The starting design was a 116-residue nanobody, modelled against a largely helical face of a carboxymuconolactone decarboxylase from Actinomycetota.

Target sequence: MRSSRRRLSFGTQPTKGATMAASADTPVLDLLSSMTAESVVVSGLDPQSLMVARIAALVATDAPAISYVLNLEAAVEAGIDATQVQGVLTAVAPIVGTVRVASALGKIADALEIELEIAELQAQSEE

Starting nanobody sequence: EVQLVESGGGQVETGGSLRLSCQASGSTHAIVGMAWFRQRPGKEREFVATINLITGLTTYGSSVKGRFTISRDNAKSTVYLQMNSLKPEDTAVYYCYAKMFRRASWGQGTQVTVSS

Predicted starting complex, target first:
């Protein structure tokens, strides 16, 4: 039987490489988290300006999709909306080029498509 | 949190058109995508259309492609579903869906009935 609305739907998605480490030491992730937190303090930027800068850097470095997901989440929590994300992509396009912008758009689109598949499965399981 | 209110449902004859609206309120800046799903009588809820609010890309279910168009109002947190060339098999409760990164919201649904 599906648990209260969450167990079964998440059990149908592939999850790679995470389970055994969930309770273990993660020194690389801990270092990255510490650097991220420290750079917030030292930068002196307001939260929105900081996240705009980080999104621009993700595009410039052709970051993997997981980096977009995590940083876009933080950007939204800082009050950045979808229009402002579009603005960042538009602003950096002359510098980073069309390939990097197209890659960023593709990764963001893929993330939403996965979420919609999950939503459909969850709705079907609740019938 | 985000609340969704659908409107525009009703009865229409085969071949007719109808436009659904979904207005979002609350923390609407957090919305990254909006979609329409439907549940036909005796069937499971199925995907109809989506618009990614970051990329602007739209995607449609195969049974509605070419007949339905999803769009948004740039000035409001409102998404529309224009339904043309309606068929009796389009009869369903239509649900609005909004995706934030950690959360999602569903509307209450609006009934669309297409009569022969």
């Amino acid at each position: 039987m599906r648990s209260s609305r969450r167990r079964l739907s998440f059990g149908t998605q592939p999850t790679k490489g995470a389970t055994m480490a969930a309770s273990a030491d993660t020194p690389v992730l801990d270092l990255l988290s510490s650097m991220t937190a420290e750079s917030v303090v030292v930068s002196g930027l307001d939260p929105q300006s900081l996240m705009v800068a980080r999104i621009a850097a993700l595009v410039a470095t052709d970051a993997p999709a997981i980096s977009y997901v995590l940083n876009l989440e933080a950007a939204v929590e800082a009050g950045i909306d979808a229009t402002q994300v579009q603005g960042v992509l538009t602003a950096v396009a002359p510098i980073v080029g069309t390939v990097r912008v197209a890659s960023a758009l593709g990764k963001i689109a893929d993330a939403l498509e996965i979420e919609l598949e999950i939503a459909e499965l969850q709705a079907q399981s609740e019938e | 949190e985000v609340q969704l209110v659908e409107s525009g449902g009703g009865q229409v004859e085969t071949g007719g058109s109808l436009r659904l609206s979904c207005q979002a309120s609350g923390s609407t800046h957090a919305i990254v995508g909006m979609a329409w799903f439907r549940q036909r009588p005796g069937k499971e809820r199925e995907f109809v259309a989506t618009i990614n609010l970051i990329t602007g890309l739209t995607t449609y279910g195969s049974s509605v492609k070419g007949r339905f168009t999803i769009s948004r109002d740039n000035a409001k947190s409102t998404v529309y579903l224009q339904m043309n060339s309606l068929k009796p098999e389009d009869t369903a409760v239509y649900y609005c869906y909004a995706k934030m990164f950690r959360r999602a919201s569903w509307g209450q649904g609006t009934q669309v009935t297409v009569s022969s």

All poses and binding effects described here came from computation, and none from experiment. Residues are numbered sequentially along each chain, without an antibody numbering scheme.

The nanobody's CDR2 loop lay against target Ala82, Val85, Leu105, Ile108 and Leu112, and its backbone hydrogen-bonded to target Gln86. CDR3 covered target Leu72, Val76, Leu116 and Ala119 and formed salt bridges with target Glu73 and Glu115, while framework residues followed the target from Leu116 to Glu127. Each step altered the best design so far, called the parent.

The first step changed Thr55 to Tyr and Thr59 to Asn in CDR2. Thr55 had rested on target Leu105 and Ile108, while Thr59 only grazed target Glu113. The variant's predicted affinity decreased. It could not be placed reliably on the target, so neither change could be singled out.

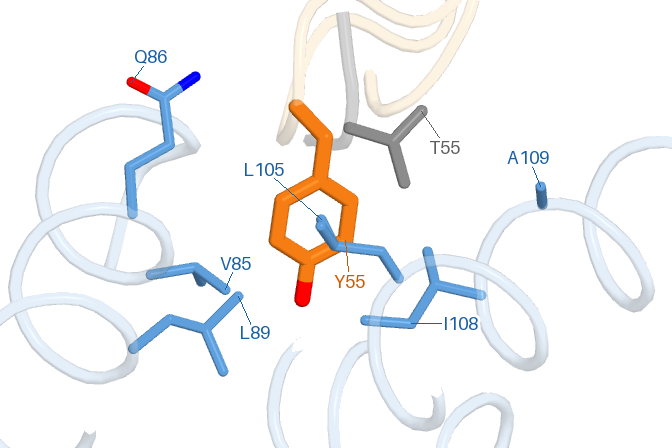
Thr55 to Tyr near target Leu105, Ile108 and Ala109, with the old side chain gray, the new one orange and target residues blue. Throughout, dashed lines are the polar contacts of just the one model drawn; the text counts only contacts that most of the models share.

The second step changed Arg103 to Gln, at a CDR3 position with no lasting target contact. Neither parent nor variant was predicted to be the better binder, and the parent was kept. Glutamine also stayed clear of the target, which probably explains why the lost charge mattered little.

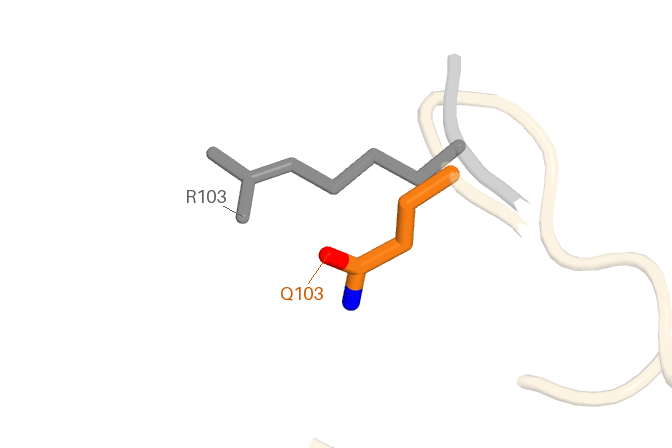
Arg103 to Gln, with no target residue near enough to be drawn.

The third step changed Tyr97 to Gln and Arg102 to Leu in CDR3. The tyrosine had packed against target Leu116 and Ala119, and the arginine had paired with target Glu73. Predicted binding worsened, and no dependable pose emerged. Losing either the aromatic packing or the salt bridge could have been responsible.

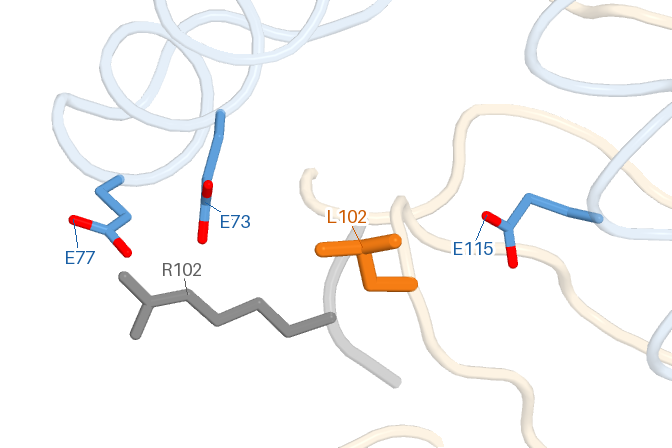
Arg102 to Leu, overlaid on the parent's pose, near target Glu73, Glu77 and Glu115.

The fourth step changed Ala30 to Glu in CDR1, where alanine just reached target Val76, and Arg102 to Lys, at the salt bridge to target Glu73. Versus the parent, the variant was predicted to be the stronger binder, and both changes were carried forward. Glu30 packed against target Val76, while Lys102 paired with both target Glu73 and Glu77. Either the longer side chain or the shared charge pairing may have helped.

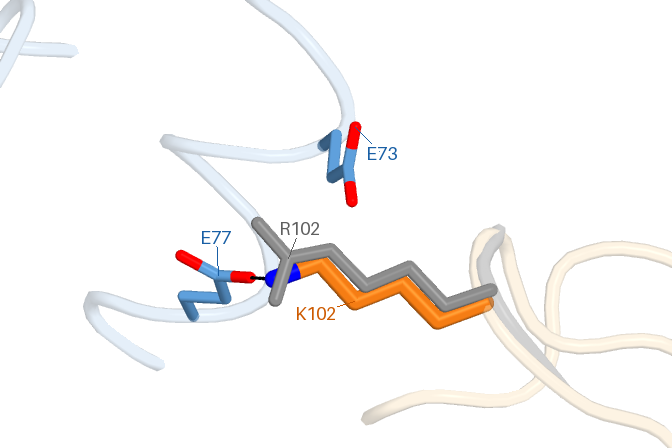
Arg102 to Lys beside target Glu73 and Glu77.

The fifth step changed Leu57 to Pro in CDR2 and Lys102 to Arg. Leu57 had brushed target Ala109, and Lys102 had bridged the two target glutamates. The variant was expected to come out far behind the parent, and its placement was uncertain. Because arginine had been accommodated in the starting design, suspicion fell on proline, which restricts the backbone and might have distorted the loop.

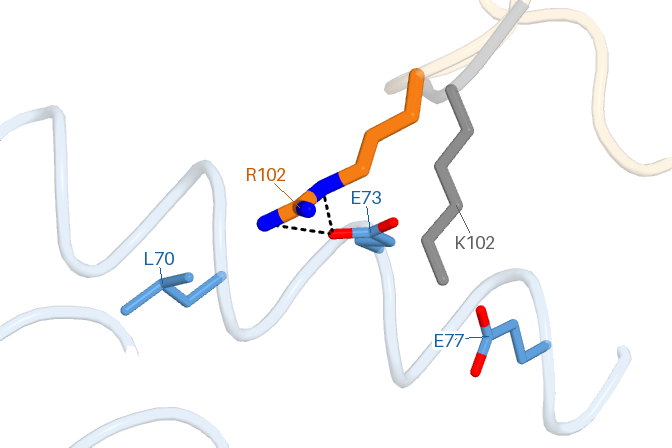
Lys102 to Arg near target Leu70, Glu73 and Glu77.

The sixth step changed Lys99 to Asp in CDR3. The lysine had lain against target Leu112 and formed a salt bridge with target Glu115. The variant was predicted to bind far more avidly and became the parent. Asp99 touched both residues, despite placing its negative charge near the glutamate. Binder Phe101 exchanged target Val76 for Ala111, and binder Lys102 lost its bridge to target Glu77 but gained a backbone hydrogen bond to target Glu115. Charge could not readily explain the gain; perhaps the shorter side chain let CDR3 settle more favorably.

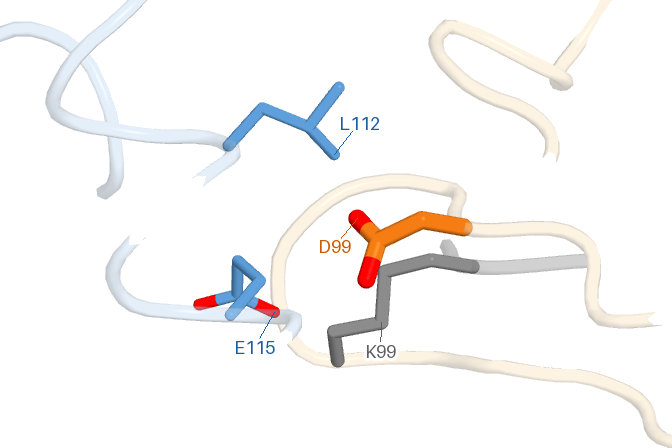
Lys99 to Asp beside target Leu112 and Glu115.

The seventh step changed Asp99 to Gly, removing the side chain that met target Leu112 and Glu115. Modelled affinity fell, and aspartate was retained. Glycine made no persistent contact, and the backbone bond from binder Lys102 to target Glu115 disappeared. Relieving the repulsion apparently did not compensate for lost packing or a more flexible loop.

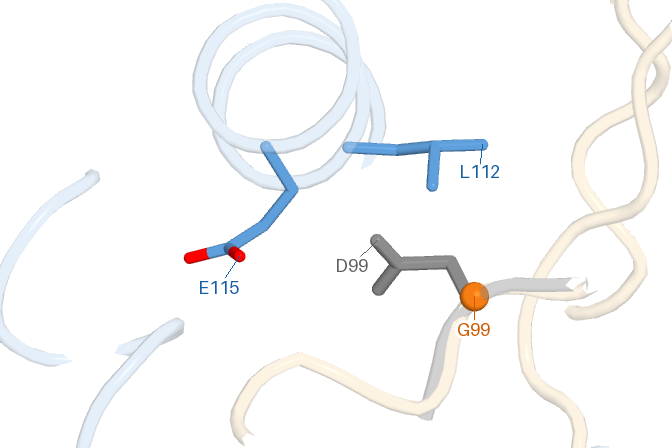
Asp99 to Gly beside target Leu112 and Glu115.

The eighth step changed Val32 to Met in CDR1 and Thr55 to Phe. Val32 had skimmed target Val76, and Thr55 had lain on target Leu105 and Ile108. The predictions favored neither design, so the parent stayed. Met32 reached target Val76, Asp81 and Ala82, and Phe55 kept the threonine's partners, but binder Leu53 and Ile54 lost their backbone bonds to target Gln86. Added packing may have offset the lost hydrogen bonds.

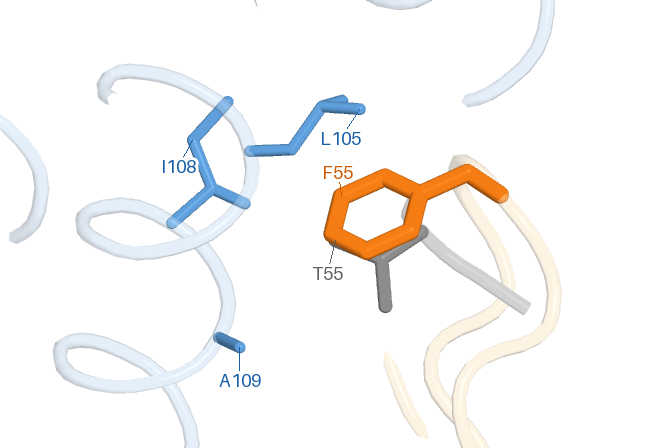
Thr55 to Phe near target Leu105, Ile108 and Ala109.

The ninth step changed Asn52 to Phe and Leu53 to Phe in CDR2. Asn52 had touched target Leu112, and Leu53 had bonded through its backbone to target Gln86. Computed binding worsened greatly. Phe53 kept that bond, while Phe52 spread across target Leu112, Glu113 and Leu116. Binder Asp99 lost target Leu112 and binder Phe101 lost target Ala111, suggesting that the added bulk disturbed CDR3.

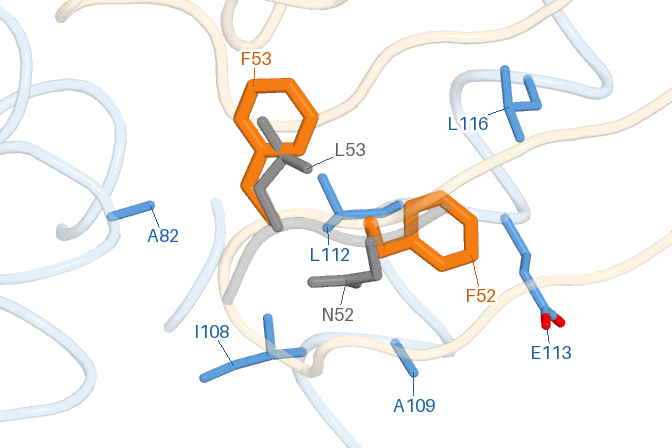
Asn52 to Phe and Leu53 to Phe near target Ala82, Leu112, Glu113 and Leu116.

The tenth step changed Tyr97 to Arg and Asp99 to Thr. The former had covered target Leu116 and Ala119, the latter target Leu112 and Glu115. The variant was predicted to be much the weaker binder. Arg97 kept only target Ala119, and Thr99 moved to target Leu116. Binder Phe37, Glu44 and Arg45 each lost a packing contact, so the framework had probably shifted, perhaps because arginine suited the nonpolar patch poorly.

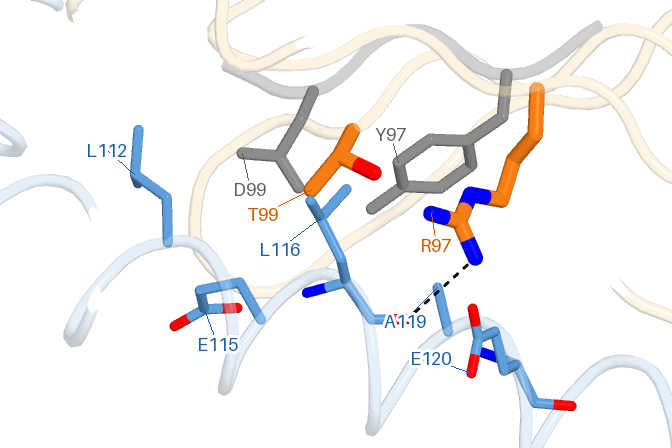
Tyr97 to Arg and Asp99 to Thr near target Leu112, Glu115, Leu116 and Ala119.

The eleventh step changed Glu30 to Tyr and Ile54 to Phe. Glu30 had rested on target Val76, and CDR2's Ile54 among target Ala82, Val85 and Ile108. The variant was expected to finish well behind the parent. Tyr30 added target Glu77 and Phe54 added target Leu72 and Leu112, but backbone bonds to target Gln86 and Glu115 were lost. The larger rings may have pushed the loops out of position.

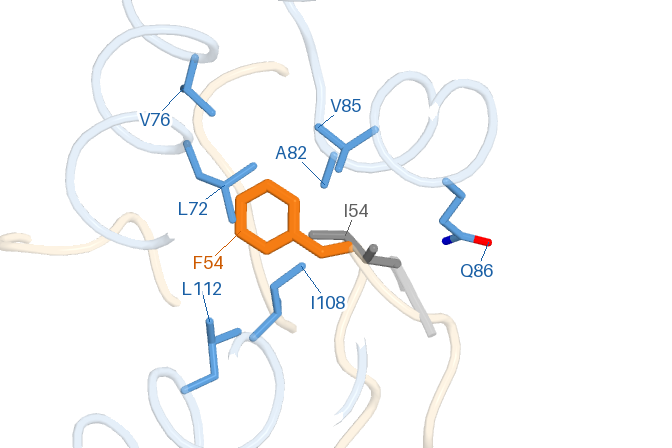
Ile54 to Phe among target Leu72, Ala82, Val85, Ile108 and Leu112.

The twelfth step changed Thr59 to Lys and Asp99 to Val. In this parent Thr59 hydrogen-bonded to target Glu113, and Asp99 met target Leu112 and Glu115. The variant was predicted to bind about as avidly as the parent, which was retained. Lys59 formed a salt bridge with target Glu113, and Val99 extended its packing to target Leu116, although binder Lys102 lost its backbone bond. Aspartate thus seemed replaceable, at least alongside Lys59.

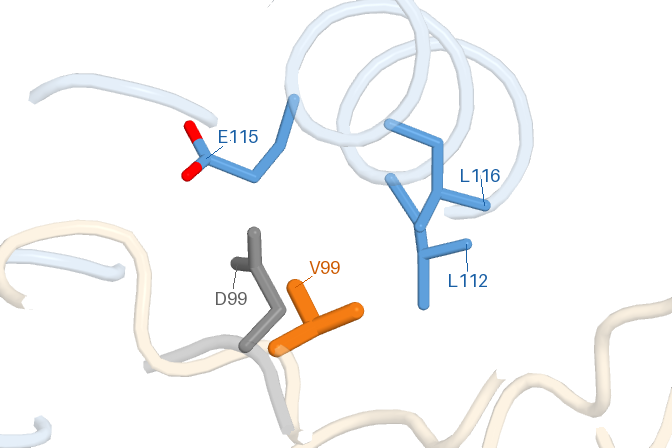
Asp99 to Val beside target Leu112, Glu115 and Leu116.

The thirteenth step changed Leu53 to Phe and Ile54 to Phe. Both old residues had made backbone bonds to target Gln86, with Ile54 also filling the adjacent hydrophobic patch. Predicted affinity dropped sharply. Those bonds survived and Phe54 reached target Leu72, but binder Phe101 again lost target Ala111, and binder Lys102 its bond to target Glu115. The same losses in both Phe54 variants suggested crowding, although neither tested that change alone.

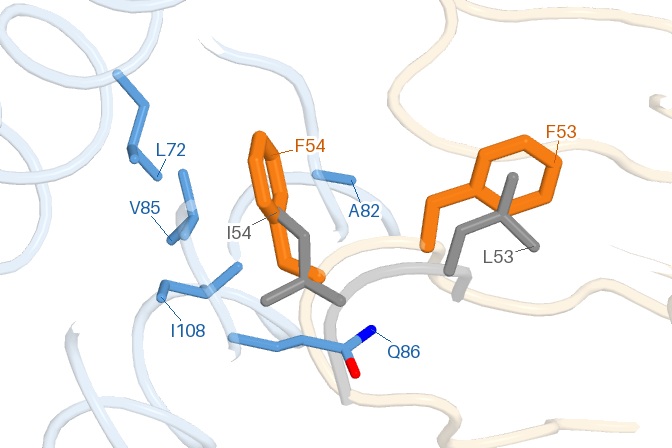
Leu53 to Phe and Ile54 to Phe near target Leu72, Ala82, Val85, Gln86 and Ile108.

The fourteenth step changed Thr28 to Val in CDR1 and Leu53 to Tyr. Thr28 had no regular target contact, and Leu53 bonded to target Gln86 through its backbone. Of the two designs, the variant was the better predicted binder, and it became the parent. Val28 remained off the target, Tyr53 kept the bond, and binder Lys102 lost its salt bridge to target Glu73. The contacts did not explain the improvement.

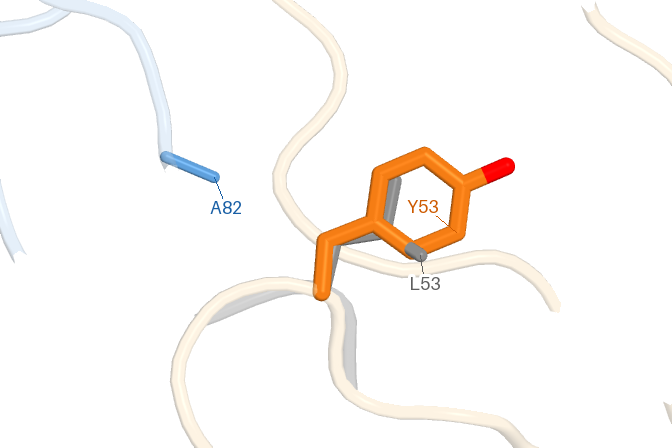
Leu53 to Tyr near target Ala82.

The fifteenth step changed Asn52 to Met and Ile54 to Asn. Asn52 had touched target Leu112 and hydrogen-bonded to the backbone of target Ile108, while Ile54 had packed on target Ala82, Val85 and Ile108. Modelled binding deteriorated severely, leaving no trustworthy pose. The changes plausibly reversed the chemistry required, removing a hydrogen-bonding group and putting an amide into a nonpolar site.

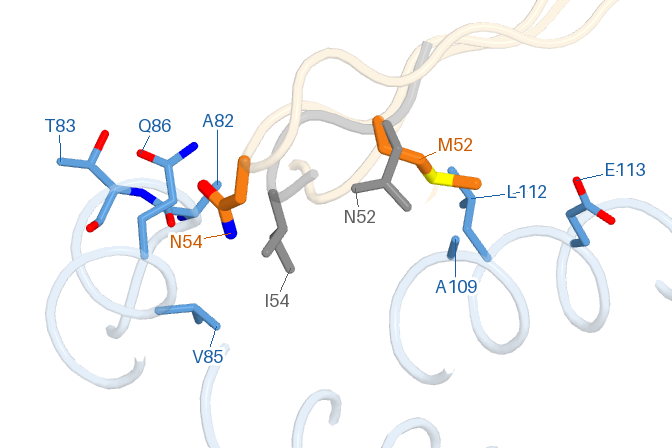
Asn52 to Met and Ile54 to Asn, overlaid on the parent's pose, near target Ala82, Val85, Gln86 and Leu112.

The sixteenth step changed Thr55 to Asn and Phe101 to Leu. Thr55 had contacted target Leu105, Ile108 and Ala109, and CDR3's Phe101 had spanned target Leu72, Glu73, Ala111 and Glu115. Versus the parent, the variant was predicted to be far weaker. Asn55 retained only target Leu105, and Leu101 only target Leu72 and Glu73. Reduced packing at either site could have contributed.

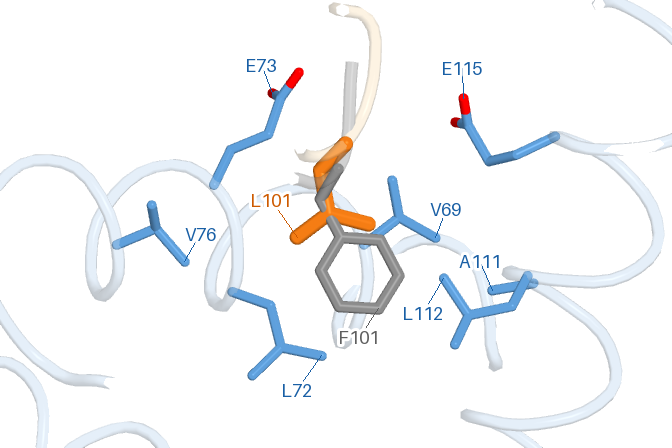
Phe101 to Leu near target Leu72, Glu73, Ala111 and Glu115.

The seventeenth step changed Val32 to Thr, at the edge of target Val76, and Phe101 to Met, where the ring had stretched from target Leu72 to Glu115. The variant was expected to come out ahead, and both changes were adopted. Thr32 remained marginal, while Met101 touched target Leu72, Glu73 and Glu115. Binder Ile54 gained target Leu72, and binder Lys102 recovered its bridge to target Glu73. Flexible methionine may have spanned the site while leaving its neighbors more room, though its effect was not isolated.

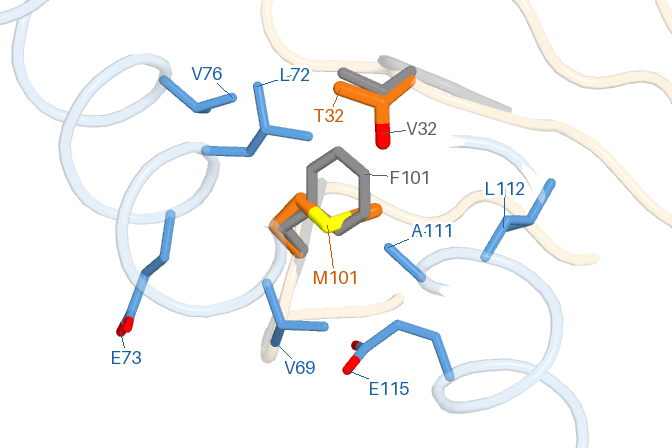
Phe101 to Met and Val32 to Thr near target Leu72, Glu73, Val76 and Glu115.

The eighteenth step changed Ala35 to Gly in CDR1 and Asp99 to Thr. Ala35 had lightly touched target Leu116, and Asp99 had lain against target Leu112 and Glu115. The variant was predicted to bind far less avidly and had no reliable pose, so the parent stood. Both Thr99 variants had now fared badly, but each carried a second change, and glycine might have loosened the fold here.

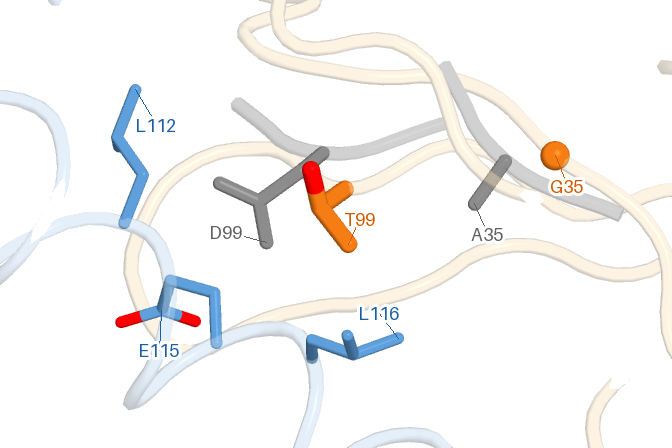
Asp99 to Thr and Ala35 to Gly near target Leu112, Glu115 and Leu116.

The best design overall came from the seventeenth step and carried Val28, Glu30, Thr32, Tyr53, Asp99, Met101 and Lys102. Its interface was modelled with confidence, and its predicted binding was far better than that of the start.

Final sequence: EVQLVESGGGQVETGGSLRLSCQASGSVHEITGMAWFRQRPGKEREFVATINYITGLTTYGSSVKGRFTISRDNAKSTVYLQMNSLKPEDTAVYYCYADMMKRASWGQGTQVTVSS

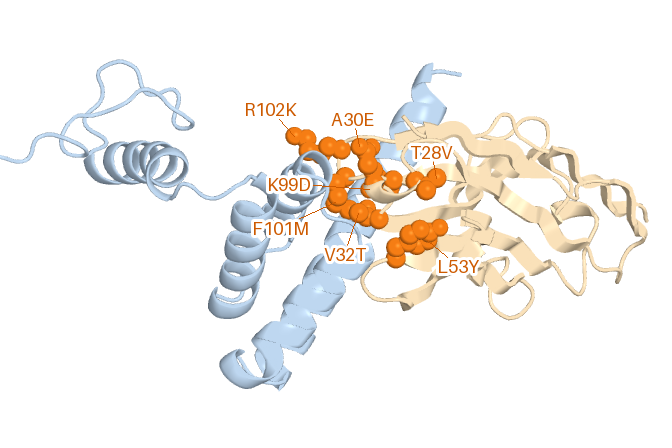
The final complex, with the target pale blue, the binder pale orange and side chains differing from the start as orange spheres.

For this target, the predictions favored a close fit over additional bulk. In the binder's CDR2, they favored a small hydrogen-bonding Asn52, an aliphatic Ile54 against target Ala82, Val85 and Ile108, and Thr55 on target Leu105, with backbone bonds to target Gln86. In CDR3, they favored aromatic Tyr97 over target Leu116 and Ala119, flexible Met101 across target Leu72 and Glu115, and positive Lys102 beside target Glu73. The clearest single preference was for a short side chain at binder position 99, where aspartate outperformed both lysine and glycine. Binder Phe37, Arg45 and Phe47 supported the framework contact but were never varied.

The predictions disfavored variants with Phe or Met at binder position 52, Phe or Asn at 54, Pro at 57, Gln or Arg at 97, or Thr at 99, although these all came from paired changes. They also cautioned against choosing residues by charge alone, since the best design accepted like charges side by side in place of a salt bridge.